Side-chain swaps in a minibinder against a Microbacterium helix-turn-helix domain protein

The target is a helix-turn-helix domain protein from Microbacterium.

Target sequence: MTITATGEHALLTIDEVATELRRTPASVRWLIQDGQLKSGKLGGRRLIRRSDLNAWIEAAFAEAG

Starting minibinder sequence: SEAMMRFKLEEQRRLAAKFDRLFREEGVSSAAAINEVHDHMFERFDVAFPSDDQEGAGPPAPPGQWPEVVAEIEADVMAIFKEVVVRAKAAAQ

Structure prediction before any mutation:
């Protein structure tokens, strides 16, 4: 059973983030490379914290008007 | 490589700014329309200039070809931009 993250320690892959944003993995890599979306490497994998994704989502929706 | 990733980032920033300006000039501010163009652009950059986070990626473009590859990407994205603008205006949104 996959435990659904409830915010505090969930770690997402680039593909998972892309799916949630309904965008491409390339767009997520761009956000990371440009410095918009915080990420880190753990065990050779690039991962994004749920809290950092949520903050970015809120900022992006505030602009989408 | 570090040089490739720096070139990729610089060119992505340049083209993103260009098309953001072009959308403003056309009066199209929809995030969905802008993201459609950006998604296509960044996908093309990821094919030509793969990052270390991409499993199974093909070989990167040779350094002597980087400007030509970006010019091809820009032309392709321009064509997509024109289609997206037409659709956005036709939707009357």
């Amino acid at each position: 059973m996959t435990i659904t993250a409830t915010g505090e320690h969930a770690l997402l892959t680039i593909d998972e983030v892309a799916t949630e944003l309904r965008r491409t993995p390339a767009s997520v890599r761009w956000l990371i490379q440009d410095g918009q979306l915080k990420s880190g490497k753990l065990g050779g994998r690039r991962l994004i914290r749920r809290s950092d994704l949520n903050a970015w989502i809120e900022a992006a929706f505030a602009e989408a008007g | 490589s570090e040089a490739m990733m720096r070139f990729k980032l610089e060119e992505q920033r340049r083209l993103a700014a260009k098309f953001d300006r072009l959308f403003r000039e056309e009066g199209v501010s929809s995030a969905a329309a802008i993201n459609e163009v950006h998604d296509h652009m960044f996908e093309r950059f990821d094919v030509a200039f793969p990052s270390d986070d991409q499993e199974g990626a093909g070989p990167p473009a040779p350094p002597g070809q980087w400007p030509e590859v970006v010019a091809e990407i820009e032309a392709d994205v321009m064509a997509i931009f024109k289609e997206v603008v037409v659709r956005a205006k036709a939707a009357a949104q």

All structures and binding outcomes described here are computational estimates, and none has been measured.

The first variant changes the binder's glutamine 12 to phenylalanine and aspartate 53 to arginine. It is predicted to bind far worse than the starting design, which remains the template, the best design so far. In the template, Gln12 on the first helix rests against target Trp30, while Asp53, in a loop, forms a salt bridge with target Arg46. The variant cannot be placed reliably on the target. An arginine facing Arg46 would plausibly turn attraction into repulsion, although the effects of the two swaps cannot be separated.

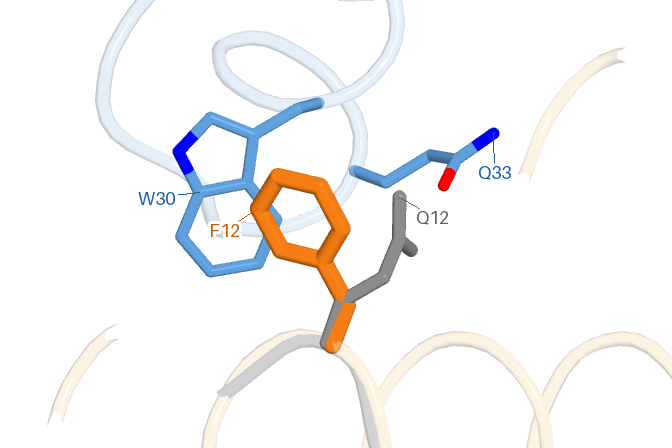
Glutamine 12 to phenylalanine, laid onto the template's pose, with the old side chain in gray, the new one in orange, and target Trp30 and Gln33 in blue. The close-ups each come from a single predicted structure, whose polar contacts are dashed; the discussion ignores those that don't recur across predictions.

Swapping histidine 38 to tyrosine together with aspartate 52 to glycine is disfavored by the calculation. His38, on the binder's second helix, only grazes target Arg23, and the tyrosine finds no lasting contact. Asp52 in the binder's loop pairs with target Lys41, a salt bridge that glycine cannot make. The lost charge pair, perhaps along with a more flexible loop, is the likelier cause, but neither swap is tested alone.

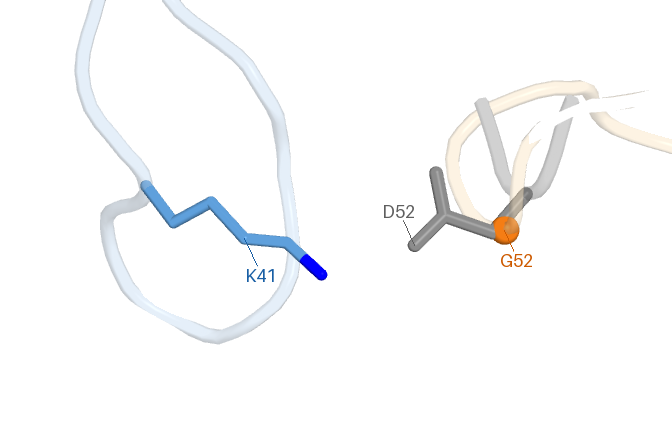
Aspartate 52 to glycine, shown with target Lys41.

A variant that takes aspartate 39 to glutamine and glutamine 54 to serine is a much poorer predicted binder. From the binder's second helix, Asp39 forms a salt bridge with target Arg23, lies against Thr24 and hydrogen-bonds to Ser27. The binder's loop residue Gln54 leans on target Arg29. After the swaps, no dependable binding arrangement emerges. Glutamine can still form hydrogen bonds but lacks the charge of aspartate, and serine may be too short to reach Arg29, so either swap could contribute.

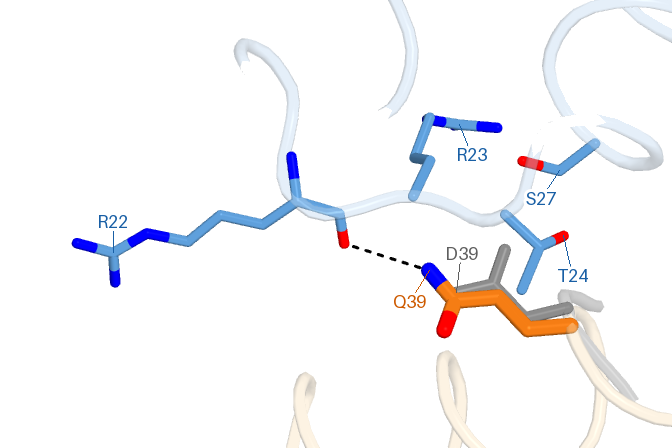
Aspartate 39 to glutamine, among target Arg22, Arg23, Thr24 and Ser27.

Changing leucine 9 to aspartate and glutamate 43 to asparagine is computed to be highly unfavorable. Leu9, on the binder's first helix, sits against target Trp30, Gln33 and Asp34, whereas Glu43 on its second helix merely brushes target Ala26. The variant's position on the target is uncertain. A reasonable inference is that a carboxylate is poorly suited to a site beside an aromatic ring and another acid, though the swap at position 43 may also carry a cost.

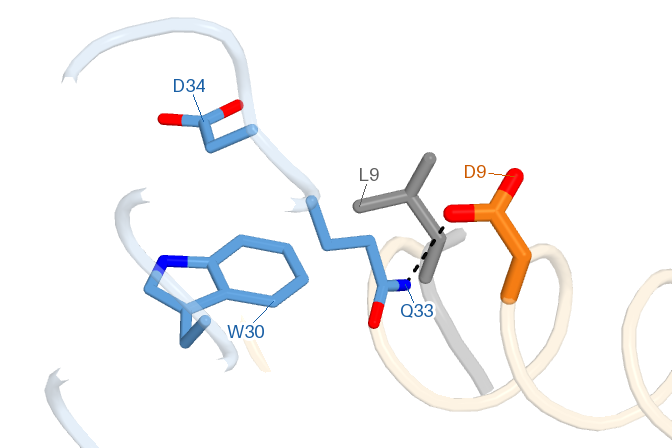
Leucine 9 to aspartate, beside target Trp30, Gln33 and Asp34.

With the single swap of glutamate 43 to methionine, the design is predicted to bind worse. Both side chains make only glancing contact with target Ala26, so the contacts do not explain the decline. One possibility is that a negative charge on the binder's second helix helps at a distance, since this face of the target carries several arginines.

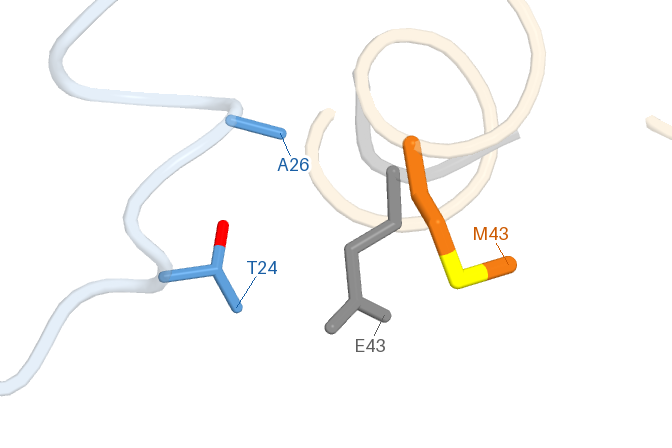
Glutamate 43 to methionine, near target Thr24 and Ala26.

Aspartate 53 to glutamine, made alone, is strongly disfavored by the calculation. In the template, this loop aspartate lies against target Arg46 and pairs with its charge; with glutamine, the binder has no well-defined placement. Because a polar but neutral replacement is enough to cause this, the negative charge probably matters, although glutamine is also longer. That reading fits the earlier variant with arginine at this position too.

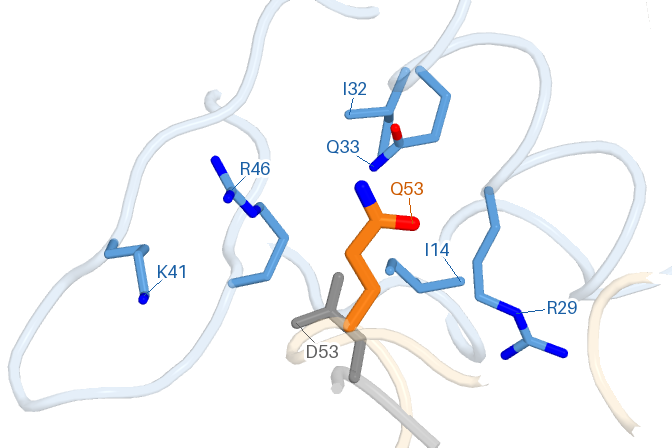
Aspartate 53 to glutamine, with surrounding target residues including Arg29, Lys41 and Arg46.

Combining aspartate 39 to tryptophan with glutamate 43 to methionine gives a far poorer predicted binder. The modelled complex is too uncertain to assign new contacts to either second-helix position. The methionine alone carries a smaller penalty, which suggests that the tryptophan adds harm of its own. Its large neutral ring cannot reproduce the salt bridge from Asp39 to target Arg23, and it may crowd target Thr24 and Ser27.

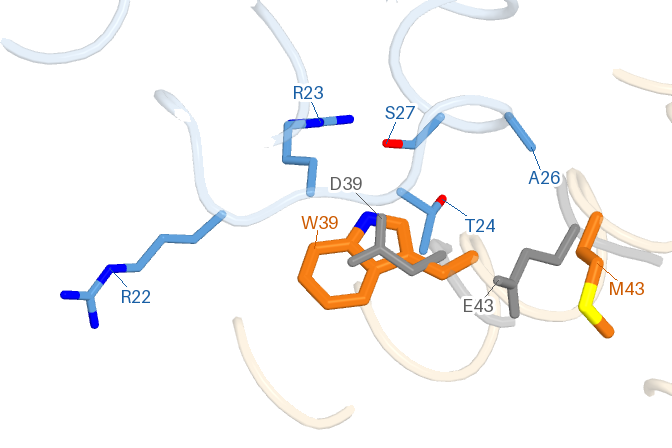
Aspartate 39 to tryptophan and glutamate 43 to methionine, with target Arg23, Thr24, Ala26 and Ser27.

The swap of glutamate 11 to glutamine is favored by the calculation, and this variant replaces the starting design as the template. Position 11 lies on the binder's first helix, and neither side chain keeps in contact with the target. The swap removes a negative charge with almost no change in size. It might act through the binder's own helix or its charge distribution, but no direct interaction accounts for the gain.

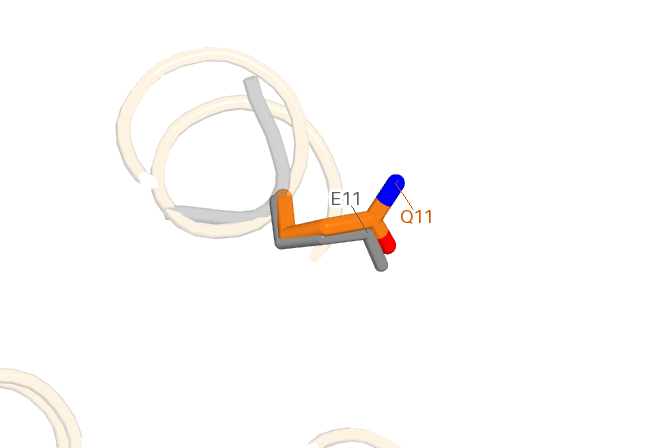
Glutamate 11 to glutamine, with no target residue close enough to be drawn.

On this new template, changing glutamate 68 to arginine leaves predicted binding about the same, and the swap is not kept. The residue belongs to the binder's third helix and has no regular target partner before or after. Even a charge reversal appears to be tolerated at this distance from the interface.

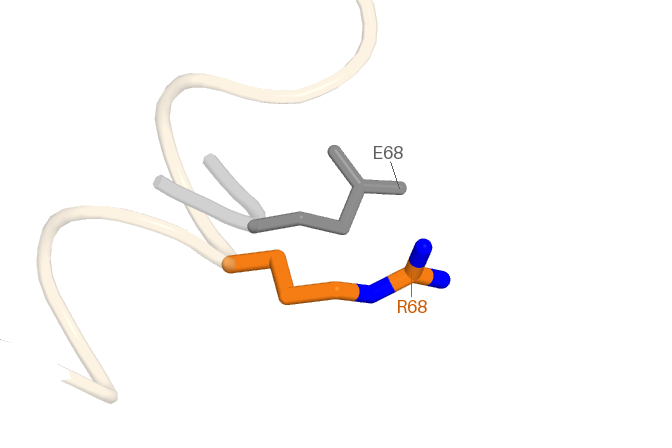
Glutamate 68 to arginine, at a site too far from the target for any of its residues to appear.

A variant carrying alanine 16 to lysine and alanine 31 to proline is predicted to bind better, and both swaps join Gln11 in the template. Ala16 on the binder's first helix makes no lasting contact, but the longer lysine reaches target Trp30. Lysine can lay its methylene groups along an indole ring, and its charged tip can interact favorably with the aromatic face. Position 31, on the binder's second helix, stays off the target as either residue. The added contact is an appealing explanation, yet the proline could also help by restricting the local backbone, and no variant separates the two.

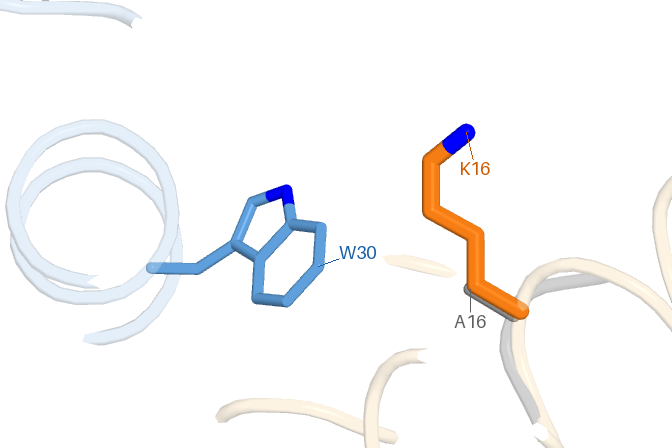
Alanine 16 to lysine, shown with target Trp30.

Aspartate 39 to threonine is computed to be very unfavorable. Threonine still touches target Thr24, but the salt bridge to Arg23 and the hydrogen bond to Ser27 are gone. The losses extend further: binder Asn35, which in the current template lies against target Arg23 and hydrogen-bonds to it, gives up both interactions, and binder Leu9 parts from target Trp30. Asp39 therefore seems to help seat both helices, a role consistent with the results for glutamine and tryptophan here.

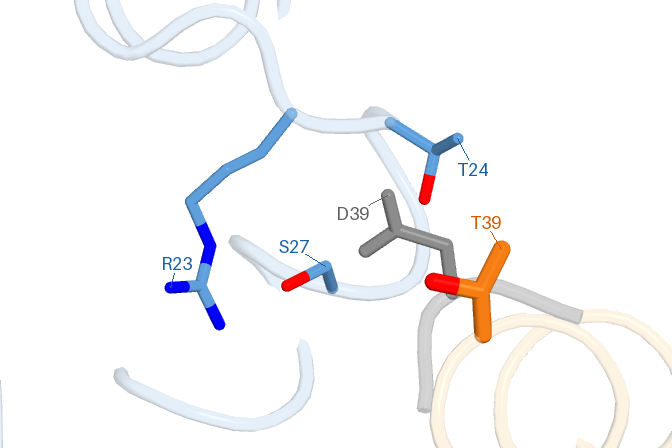
Aspartate 39 to threonine, beside target Arg23, Thr24 and Ser27.

When arginine 13 goes to phenylalanine and aspartate 39 to proline, the result is a much poorer predicted binder. Arg13 on the binder's first helix normally rests on target Trp30 and forms a salt bridge with Asp34. The variant lacks the charged partners of both target Asp34 and Arg23, and it yields no trustworthy model of the complex. A proline well inside the second helix may also distort it, since proline has no backbone amide hydrogen to donate.

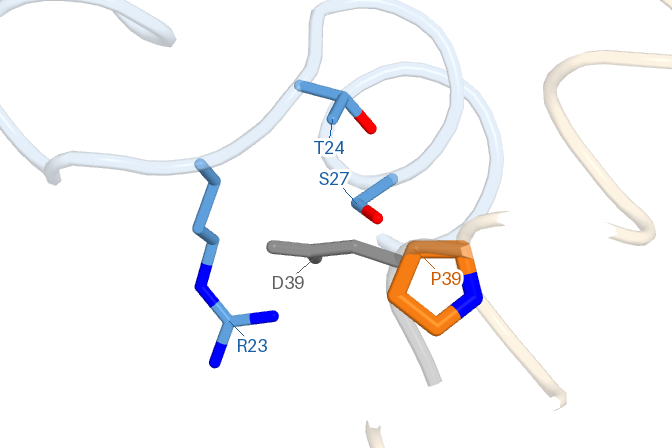
Aspartate 39 to proline, with target Arg23, Thr24 and Ser27.

The calculation neither favors nor disfavors alanine 32 to aspartate, so the template keeps its alanine. This position on the binder's second helix has no consistent contact with the target in either form. Extra negative charge seems to offer little here, presumably because it has no basic residue of the target to pair with.

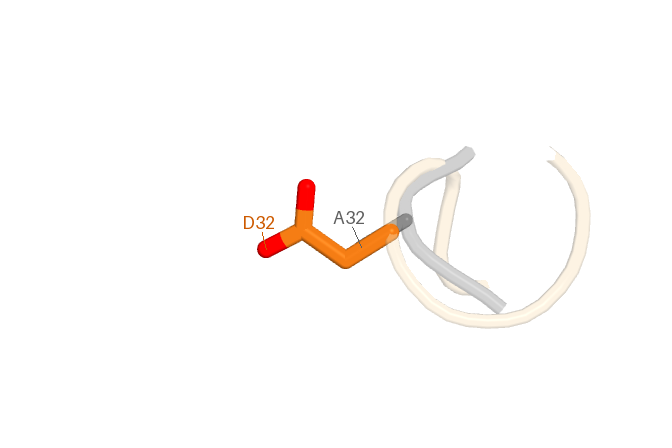
Alanine 32 to aspartate, with no target residue near enough to show.

Swapping phenylalanine 42 to glutamine and glutamine 54 to tryptophan is heavily disfavored by the calculation. Phe42 projects from the binder's second helix onto a helical patch of the target formed by Ala26, Ser27 and Trp30, while binder Gln54 lies along target Arg29. No reliable bound position is found for the variant. Glutamine would offer the patch much less nonpolar surface, and tryptophan may be too bulky for the loop site.

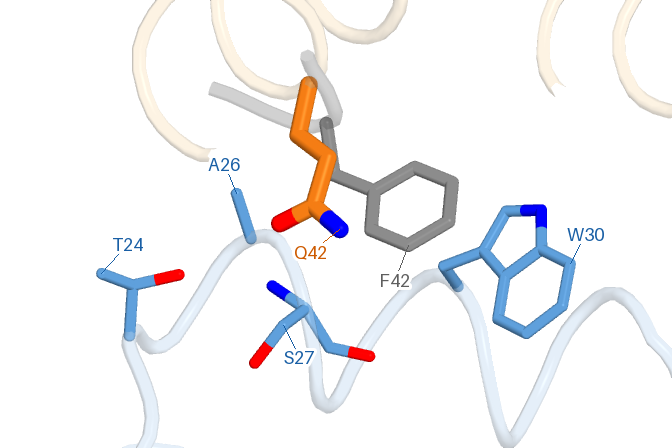
Phenylalanine 42 to glutamine, among target Thr24, Ala26, Ser27 and Trp30.

A related variant pairs phenylalanine 42 to valine with glutamine 54 to tryptophan, and it is predicted to bind far worse than the template. Its placement is again unresolved. Valine is nonpolar, but it is small and branched near the backbone, and probably cannot span target Ala26, Ser27 and Trp30 as the ring does. Because this variant and the previous one share Trp54, disruption beside target Arg29 could equally explain both.

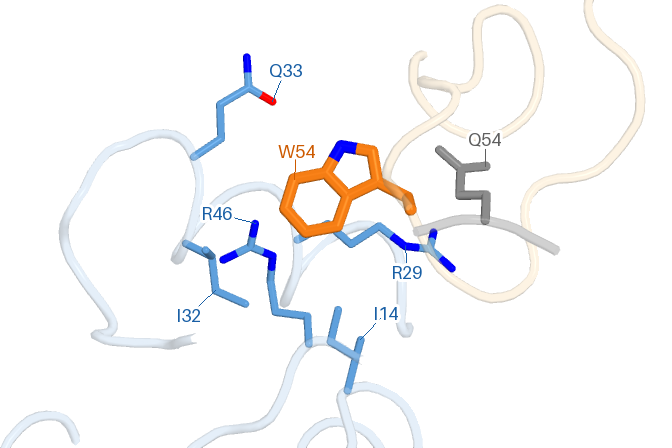
Glutamine 54 to tryptophan, with target Ile14, Arg29, Ile32, Gln33 and Arg46.

Glutamate 72 to glycine is computed to be roughly neutral and is not carried forward. Neither residue engages the target from this site on the binder's third helix. Glycine usually makes a helix less stable, but any such cost does not show in predicted binding.

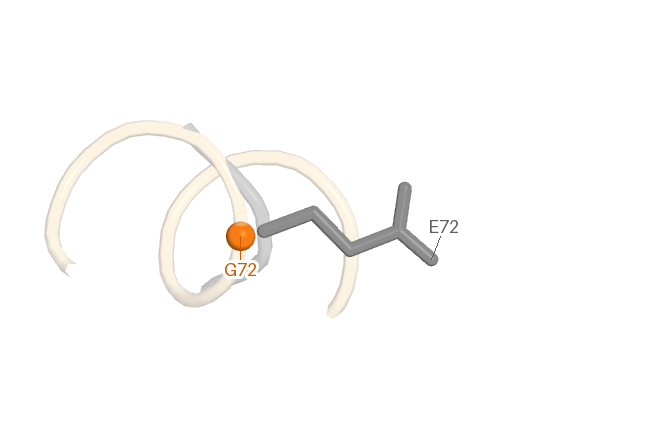
Glutamate 72 to glycine, with no target residue within drawing range.

Changing glutamine 12 to asparagine along with phenylalanine 42 to isoleucine produces a far poorer predicted binder. In the template, these residues meet target Trp30 from the binder's first and second helices, and the variant's contacts cannot be assigned with confidence. Both swaps preserve chemical class, but asparagine is shorter than glutamine and isoleucine lacks a flat ring. Reach and shape thus appear to matter around Trp30, although the share of each swap is unknown.

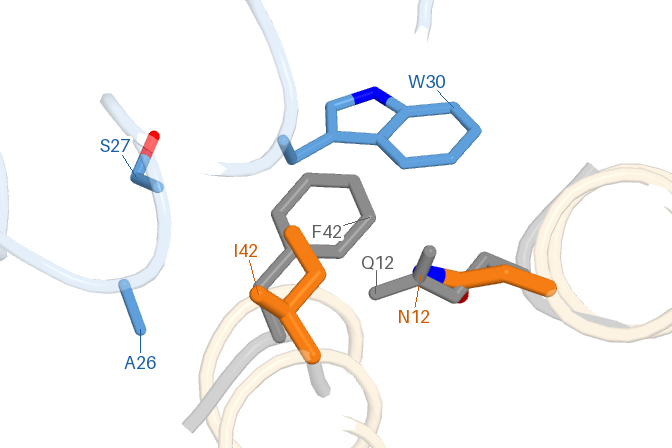
Phenylalanine 42 to isoleucine and glutamine 12 to asparagine, with target Ala26, Ser27 and Trp30.

With arginine 13 swapped to valine and asparagine 35 to glutamine, the design is predicted to bind much worse. On the binder's first helix, Val13 loses the contact with target Trp30 and only skims Asp34, with no charge to pair with it. On the second helix, Gln35 brushes target Arg23 and Ser27 without the hydrogen bond that asparagine makes to Arg23. Binder Asp39, though unchanged, also loses its salt bridge to Arg23 and its hydrogen bond to Ser27. These polar interactions seem to depend on one another, and either swap could have unsettled them.

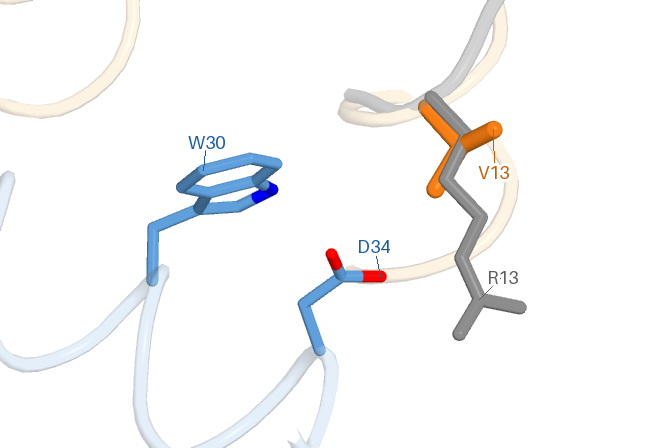
Arginine 13 to valine, beside target Trp30 and Asp34.

The best design overall carries glutamate 11 to glutamine, alanine 16 to lysine and alanine 31 to proline. It is a far better predicted binder than the starting design, and its interface is modelled with confidence.

Final minibinder sequence: SEAMMRFKLEQQRRLKAKFDRLFREEGVSSPAAINEVHDHMFERFDVAFPSDDQEGAGPPAPPGQWPEVVAEIEADVMAIFKEVVVRAKAAAQ

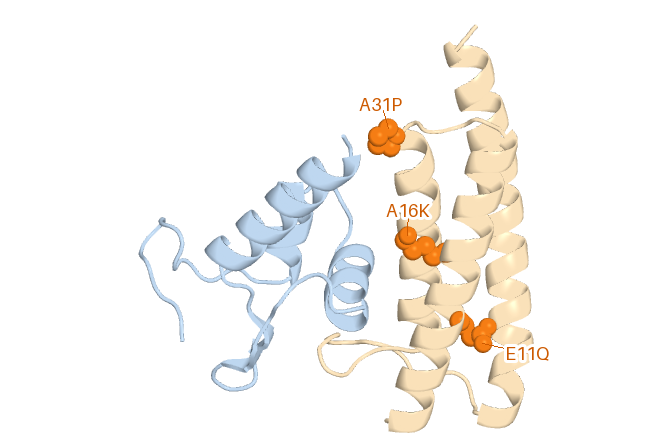
The whole final complex, with the target in pale blue, the binder in pale orange and the side chains that differ from the start as orange spheres.

The predictions favor a binder that surrounds target Trp30 with side chains of sufficient reach and nonpolar surface. Leu9, Gln12, Arg13 and Lys16 supply these from the first helix, with Arg13 also pairing with target Asp34. From the second helix, the aromatic ring of Phe42 covers target Ala26, Ser27 and Trp30. All of these binder positions are changed only in double swaps, so the evidence is firmer for the group than for any one member.

The predictions also favor acids placed directly against the target's basic residues. Single swaps make the clearest case for binder Asp39, which engages target Arg23 and Ser27, and binder Asp53, which in the final model bridges to both target Arg29 and Arg46. The binder's Asp46 and Asp52 add salt bridges to target Arg29 and Lys41 respectively, although Asp46 is never varied. Neutral amides complete the surface, with binder Asn35 at target Arg23 and binder Gln54 at target Arg29.

On this evidence, the changes to avoid are neutralizing or reversing the interface aspartates, shortening the side chains around target Trp30 or placing an acid among them, and exchanging binder Glu43 for methionine. Away from the interface, the swaps at binder positions 32, 68 and 72 make little computed difference, while Gln11 and Pro31 belong to the favored design for reasons the contacts do not reveal.